The target was a bacterial protein containing a polymerase beta nucleotidyltransferase domain. Its binding site spanned helices, a strand and nearby loops, with exposed aromatic side chains among charged ones.

Target sequence: MRIELIDKIKKVLSENEHIIFAYLFGSFMKSEIYNDIDIAVYCNEPLENPFEVTSDLKMALSEATGLYPDFFDITLINYSLKSDRADSLLILYEIFNGFLLLDRNPHLRTSLIEKISLQLREIEGILKEVFA

Starting nanobody (VHH): QVKLEESGGGSVQTGGSLRLTCAASGRTLSNYAVGWFRQAPGKEREFVSGIDWDGSSTGYADSVKGRFTISRDNAKNTVDLQMNSLKPEDTAIYYCAAVDIAYGLSFSGSNAYWGQGTQVTVSS

Here is the predicted structure of the unmutated complex.
Amino acid sequence: MRIELIDKIKKVLSENEHIIFAYLFGSFMKSEIYNDIDIAVYCNEPLENPFEVTSDLKMALSEATGLYPDFFDITLINYSLKSDRADSLLILYEIFNGFLLLDRNPHLRTSLIEKISLQLREIEGILKEVFA
Amino acid sequence: QVKLEESGGGSVQTGGSLRLTCAASGRTLSNYAVGWFRQAPGKEREFVSGIDWDGSSTGYADSVKGRFTISRDNAKNTVDLQMNSLKPEDTAIYYCAAVDIAYGLSFSGSNAYWGQGTQVTVSS
């Protein structure tokens, strides 16, 4: 694991007070060879400048790490957590099984995880009933 | 799949205006956030402006605030970028990108669709 790089990422994220929690996920978690660094962020609501949050974070991460901004793939997940689509739930499941980088509200975070887990189990139950 | 095409690029003098259009085919953009990005020679691609699926939320890079206006027309399946008071620093290839917001808001991810780009050149 690249502890020094992760520590720099954590510091940048902690300096943004709008971020409530964040996860590292994707290929960086899976191998020593990776093309980008995938970071999911959940921000406090109401979201004032959702498009600028991701852009500003990429620039701040680039400055802190020396990596190009496009090396960071920042995903704001506030909208996807409001979706009931199955593909949205699968992406959120991957994110929540990633590496926790920052958590300012553990009760909120765990309640969102429980919501997603319940929704996934409901879909699994429907599929078993339909195809049984 | 969404296929995106940019149009409206060209050459103008400093202080001039251009209107870029991002037109989608294959699927409606009604569930998609759309962003405009630009890349000048030798520079990293940078965010210019974004708009959510229903137009209720927009964002602008500081360098274009007050000069550029993003808008969408879901009936036409288009997103426009009105660019006023253009400067030589605005010279770049402009790209539109779309992301289905159910996957999270990320234009760098594998779930984003990108156009091929349109050239904007602003002369002194």
């Amino acid at each position: 694991m690249r502890i020094e790089l992760i520590d720099k990422i954590k510091k940048v994220l902690s300096e943004n007070e709008h971020i409530i929690f964040a996860y590292l996920f994707g290929s960086f978690m899976k191998s020593e060879i990776y093309n980008d660094i995938d970071i999911a962020v959940y921000c406090n609501e109401p979201l004032e400048n959702p498009f600028e949050v991701t852009s500003d974070l990429k620039m701040a991460l680039s400055e802190a790490t020396g990596l190009y901004p496009d090396f960071f793939d920042i995903t704001l997940i506030n909208y996807s957590l409001k979706s009931d689509r199955a593909d949205s739930l699968l992406i959120l499941y991957e994110i929540f099984n990633g590496f926790l980088l920052l958590d300012r509200n553990p009760h909120l975070r765990t309640s969102l995880i429980e919501k997603i887990s319940l929704q996934l189990r409901e879909i699994e139950g429907i599929l078993k009933e339909v195809f049984a | 799949q969404v296929k995106l095409e940019e149009s409206g690029g060209g050459s103008v003098q400093t202080g001039g205006s251009l209107r870029l259009t991002c037109a989608a085919s294959g699927r409606t953009l009604s569930n998609y956030a759309v962003g405009w990005f630009r890349q000048a020679p030798g520079k990293e691609r940078e965010f210019v402006s974004g708009i959510d699926w229903d137009g209720s939320s927009t964002g602008y890079a500081d360098s274009v605030k007050g000069r550029f206006t993003i808008s969408r027309d879901n009936a036409k399946n288009t997103v426009d970028l009105q660019m006023n008071s253009l400067k030589p620093e605005d010279t770049a290839i402009y790209y539109c990108a779309a992301v289905d917001i159910a996957y999270g808001l990320s234009f760098s991810g594998s779930n984003a669709y990108w156009g091929q780009g349109t050239q904007v050149t602003v002369s002194s």

Numbering runs sequentially along each chain and follows no antibody scheme. All structures and binding effects here were computed, and none was measured.

Trial 1 made G59Y in the binder's CDR2, where glycine had only grazed target F51. Predicted binding improved, and this became the baseline. The tyrosine lay against target E48, N49, P50 and F51, probably covering surface that glycine had left bare.

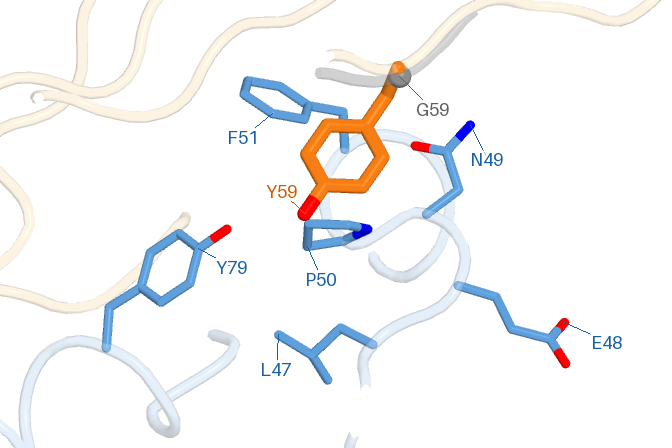
G59Y near target E48 to F51, with the old binder laid onto the new pose, the old residue gray, the new one orange and target residues blue. In every panel, a dashed line is a polar contact in that particular model; the text follows the consensus of the predictions, so the two can differ.

Trial 2 tried L105F in CDR3, where leucine touched target P50, F51 and L76. Predicted binding was essentially unchanged, so leucine stayed. Phenylalanine kept those contacts and reached target Y79, while binder D52 lost its hydrogen bond to that residue, possibly an even trade.

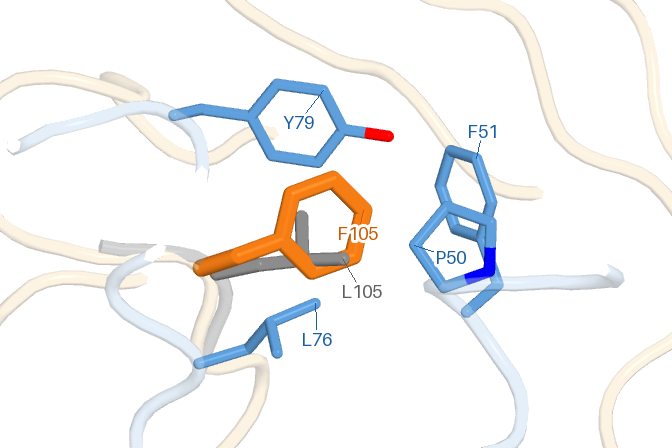
L105F beside target P50, F51, L76 and Y79.

Trial 3 combined D52Y and Y59I, replacing the aspartate bonded to target Y79 and the ring covering target E48 to F51. It ranked far lower and was dropped. The binder could not be placed reliably, leaving no contacts to interpret. Either lost interaction might have mattered.

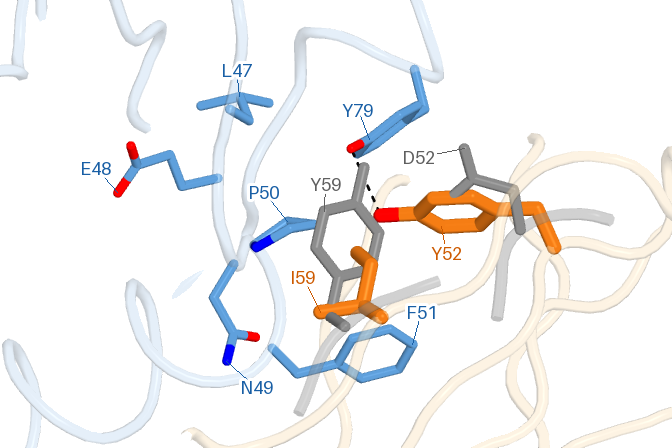
D52Y and Y59I with target E48 to F51 and Y79.

Trial 4 introduced A102P in CDR3, where alanine touched target R85 and made a backbone hydrogen bond to S88. The modelled interaction got stronger, and the edit was kept. Proline rested against target R85, D87 and S88, its backbone now bonding to S80. Extra nonpolar contact or a stiffer loop could have outweighed binder Y103 losing touch with target D87.

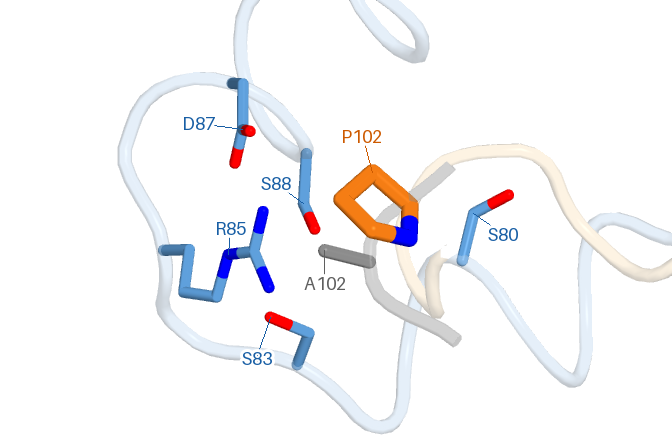
A102P among target S80, R85, D87 and S88.

Trial 5 made P102I, replacing that proline beside target R85, D87 and S88. The design ranked about the same, and proline remained. Isoleucine preserved the contacts and added target I91, suggesting that nonpolar bulk mattered more here than proline's rigidity.

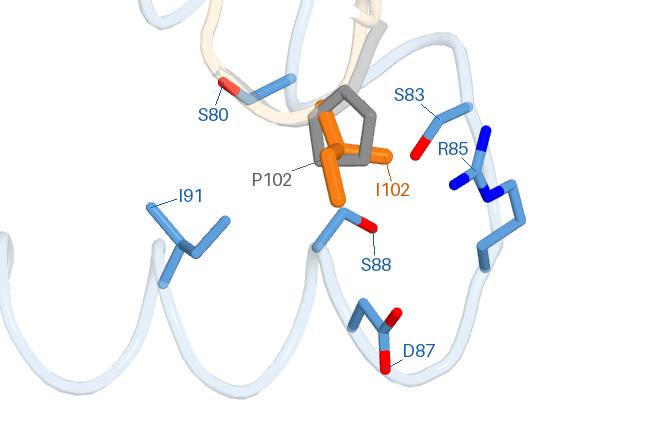
P102I with target R85, D87, S88 and I91.

Trial 6 paired V34L in CDR1 with Y59T. The valine had scarcely reached target F51, whereas the tyrosine covered E48 to F51. Predicted binding was sharply reduced, and neither edit was kept. No dependable binding geometry emerged. As in trial 3, a beta-branched residue had replaced the ring and may have fitted poorly, but a second edit clouded both cases.

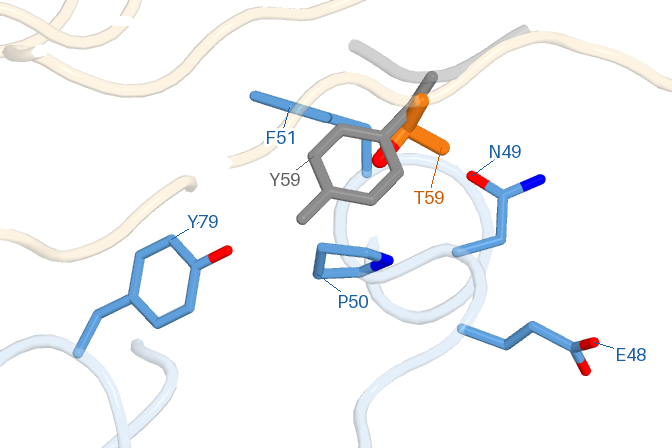
Y59T near target E48, N49, P50 and F51.

Trial 7 brought W53Y in CDR2 and G109A in CDR3. Tryptophan had contacted target Y79 and K82, and the glycine backbone had bonded to target D73. The pair was predicted to strengthen binding and joined the baseline. Y53 made a backbone hydrogen bond to target Y79, while A109 had no persistent target contact. Binder A33 gained contact with target F51 and Y79, and binder D52 with Y79, although binder S106 and S108 lost hydrogen bonds. The smaller ring perhaps let its neighbours close around Y79, but neither edit was tested alone.

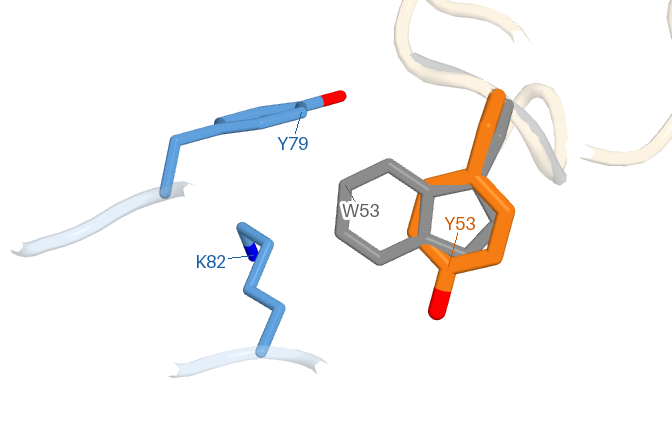
W53Y beside target Y79 and K82.

Trial 8 combined I101V and P102S, at residues that touched target S83 and target R85, D87 and S88, respectively. The modelled interaction got weaker, so the baseline stood. Valine contacted target Y79 instead, and serine kept the backbone bond to target S80 but lost R85. A small polar side chain may have been a poor substitute for proline, though this trial could not separate the edits.

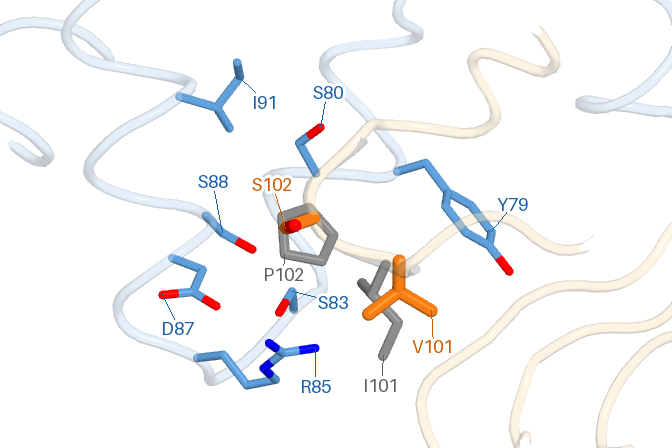
I101V and P102S with target Y79, S80, S83, R85, D87 and S88.

Trial 9 tested A33I with L105R. Both original residues touched target F51 and Y79, and the leucine also met P50 and bonded through its backbone to T54. The pair was expected to hurt binding greatly and was discarded. Isoleucine retained only F51, while arginine kept the side-chain contacts without the T54 bond. Burying a charge on this hydrophobic patch was a plausible cost, as was crowding at binder position 33.

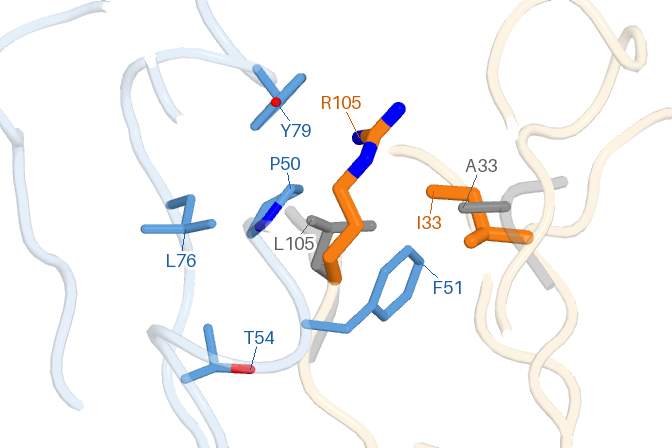
A33I and L105R near target P50, F51, T54 and Y79.

Trial 10 made L105G alone, removing the side chain that lay against target P50, F51 and Y79. It ranked far below the baseline. Glycine held only the backbone bond to target T54. Since phenylalanine had been tolerated, the position appeared to need a substantial hydrophobic group.

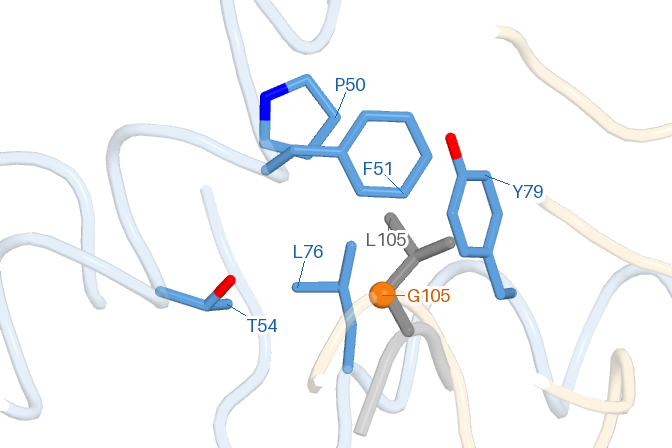
L105G with target P50, F51, T54 and Y79.

Trial 11 isolated P102S, at the proline touching target R85, D87 and S88. Predicted binding was greatly reduced, and proline stayed. Serine added a hydrogen bond to target S83 but again lost R85, so new polar contacts apparently could not replace nonpolar packing. The milder drop in trial 8 hinted that I101V had cushioned the loss.

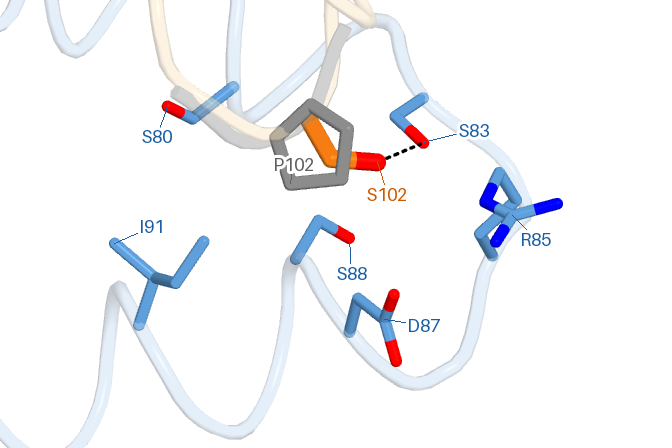
P102S among target S80, S83, R85, D87 and S88.

Trial 12 joined P102T, at the same proline, to S108D, where serine had touched and hydrogen-bonded to target D73. The modelled interaction became much weaker, and both were rejected. Threonine still contacted target R85, D87 and S88. Aspartate formed a salt bridge with target K58 but sat near the negative D73. Repulsion there, or threonine's polarity, could have been responsible.

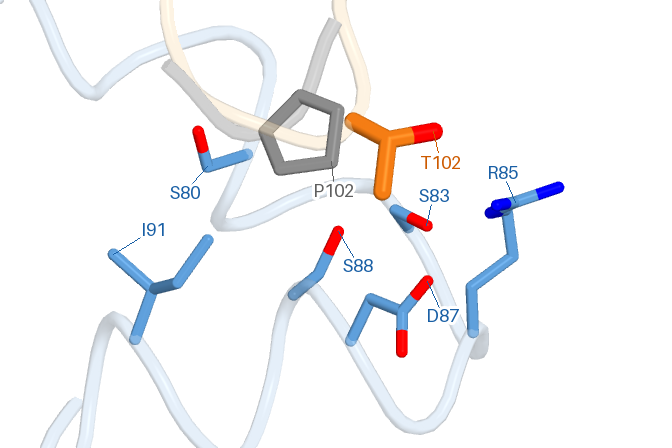
P102T beside target R85, D87 and S88.

Trial 13 made D100I in CDR3, where aspartate formed a salt bridge with target R85 while lying close to D87. The edit was predicted to weaken binding severely and was left out. Isoleucine hardly reached R85, and binder A33 and Y53 lost contacts with target Y79. The salt bridge was probably worth more than relief from the neighbouring negative charge.

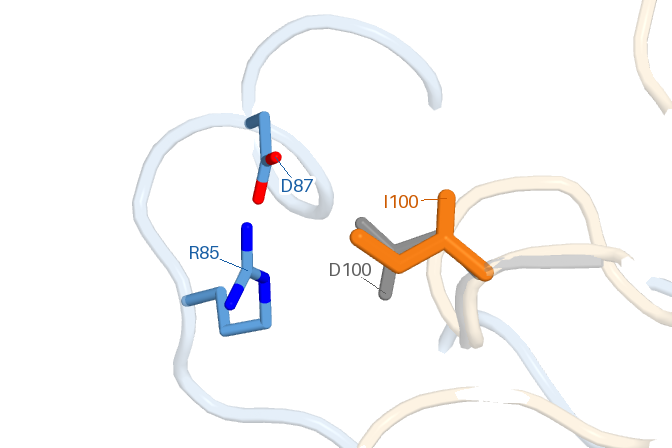
D100I with target R85 and D87.

Trial 14 combined I101D and G104L. Isoleucine had touched target S83, and glycine had shared a backbone hydrogen bond with target L76. The variant ranked far lower, leaving the baseline intact. Its placement was too uncertain to read contacts from. Leucine might have obstructed the close approach to the target strand, but the added charge could also have contributed.

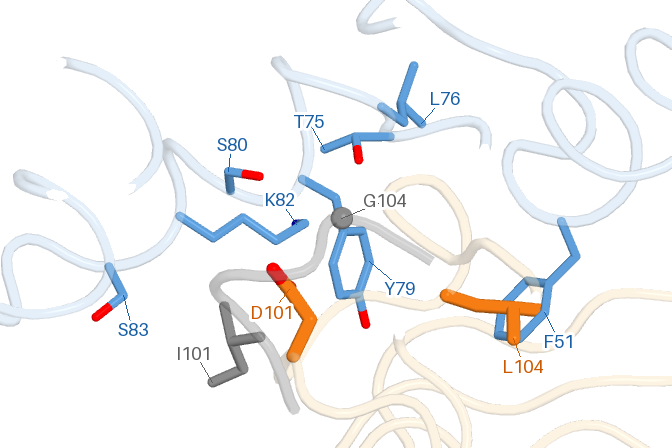
I101D and G104L laid onto the earlier design's pose, near target L76, Y79 and S83.

Trial 15 paired L105I with S108D, changing the leucine against target P50, F51 and Y79 and the serine bonded to target D73. Predicted binding fell steeply, and neither edit was retained. There was no trustworthy complex to explain why. S108D had now appeared in two large losses, though isoleucine's different branching remained another possible cause.

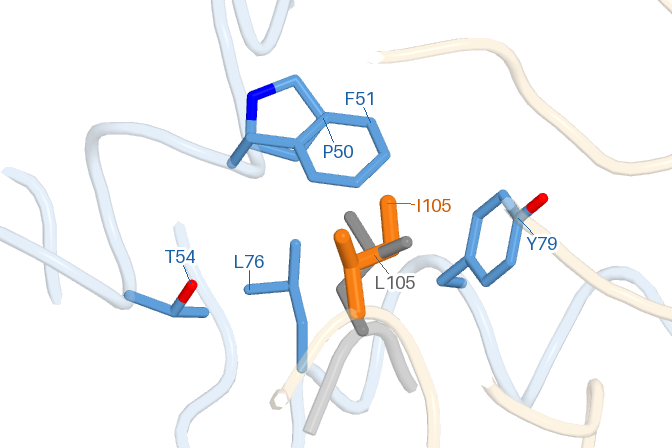
L105I near target P50, F51, L76 and Y79.

The best design came from trial 7. It carried W53Y, G59Y, A102P and G109A, ranked far higher than the start, and had a confidently predicted interface.

Final sequence: QVKLEESGGGSVQTGGSLRLTCAASGRTLSNYAVGWFRQAPGKEREFVSGIDYDGSSTYYADSVKGRFTISRDNAKNTVDLQMNSLKPEDTAIYYCAAVDIPYGLSFSASNAYWGQGTQVTVSS

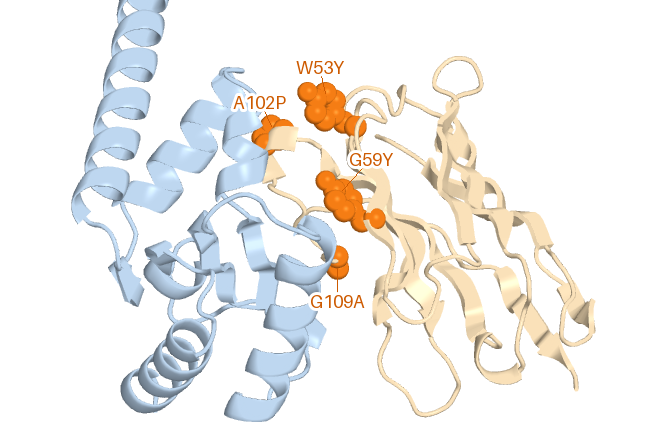
The whole final complex, with the target pale blue, the binder pale orange and side chains that differ from the start as orange spheres.

The predictions favored covering the target's hydrophobic patch at P50, F51 and Y79, using tyrosine at binder position 59 and leucine or phenylalanine at 105, with binder A33, D52 and Y53 gathered around Y79. Y53 and A109 were supported only as a pair. Near target R85, they favored aspartate at binder position 100 for the salt bridge and a nonpolar proline or isoleucine at 102.

The clearest things to avoid in the binder were serine at 102, stripping the side chain from 105, and swapping the charge at 100 for a hydrophobic group. Paired edits argued more tentatively against beta-branched residues at 59, bulk at 104, a charge at 105, and an acid at 108 next to target D73.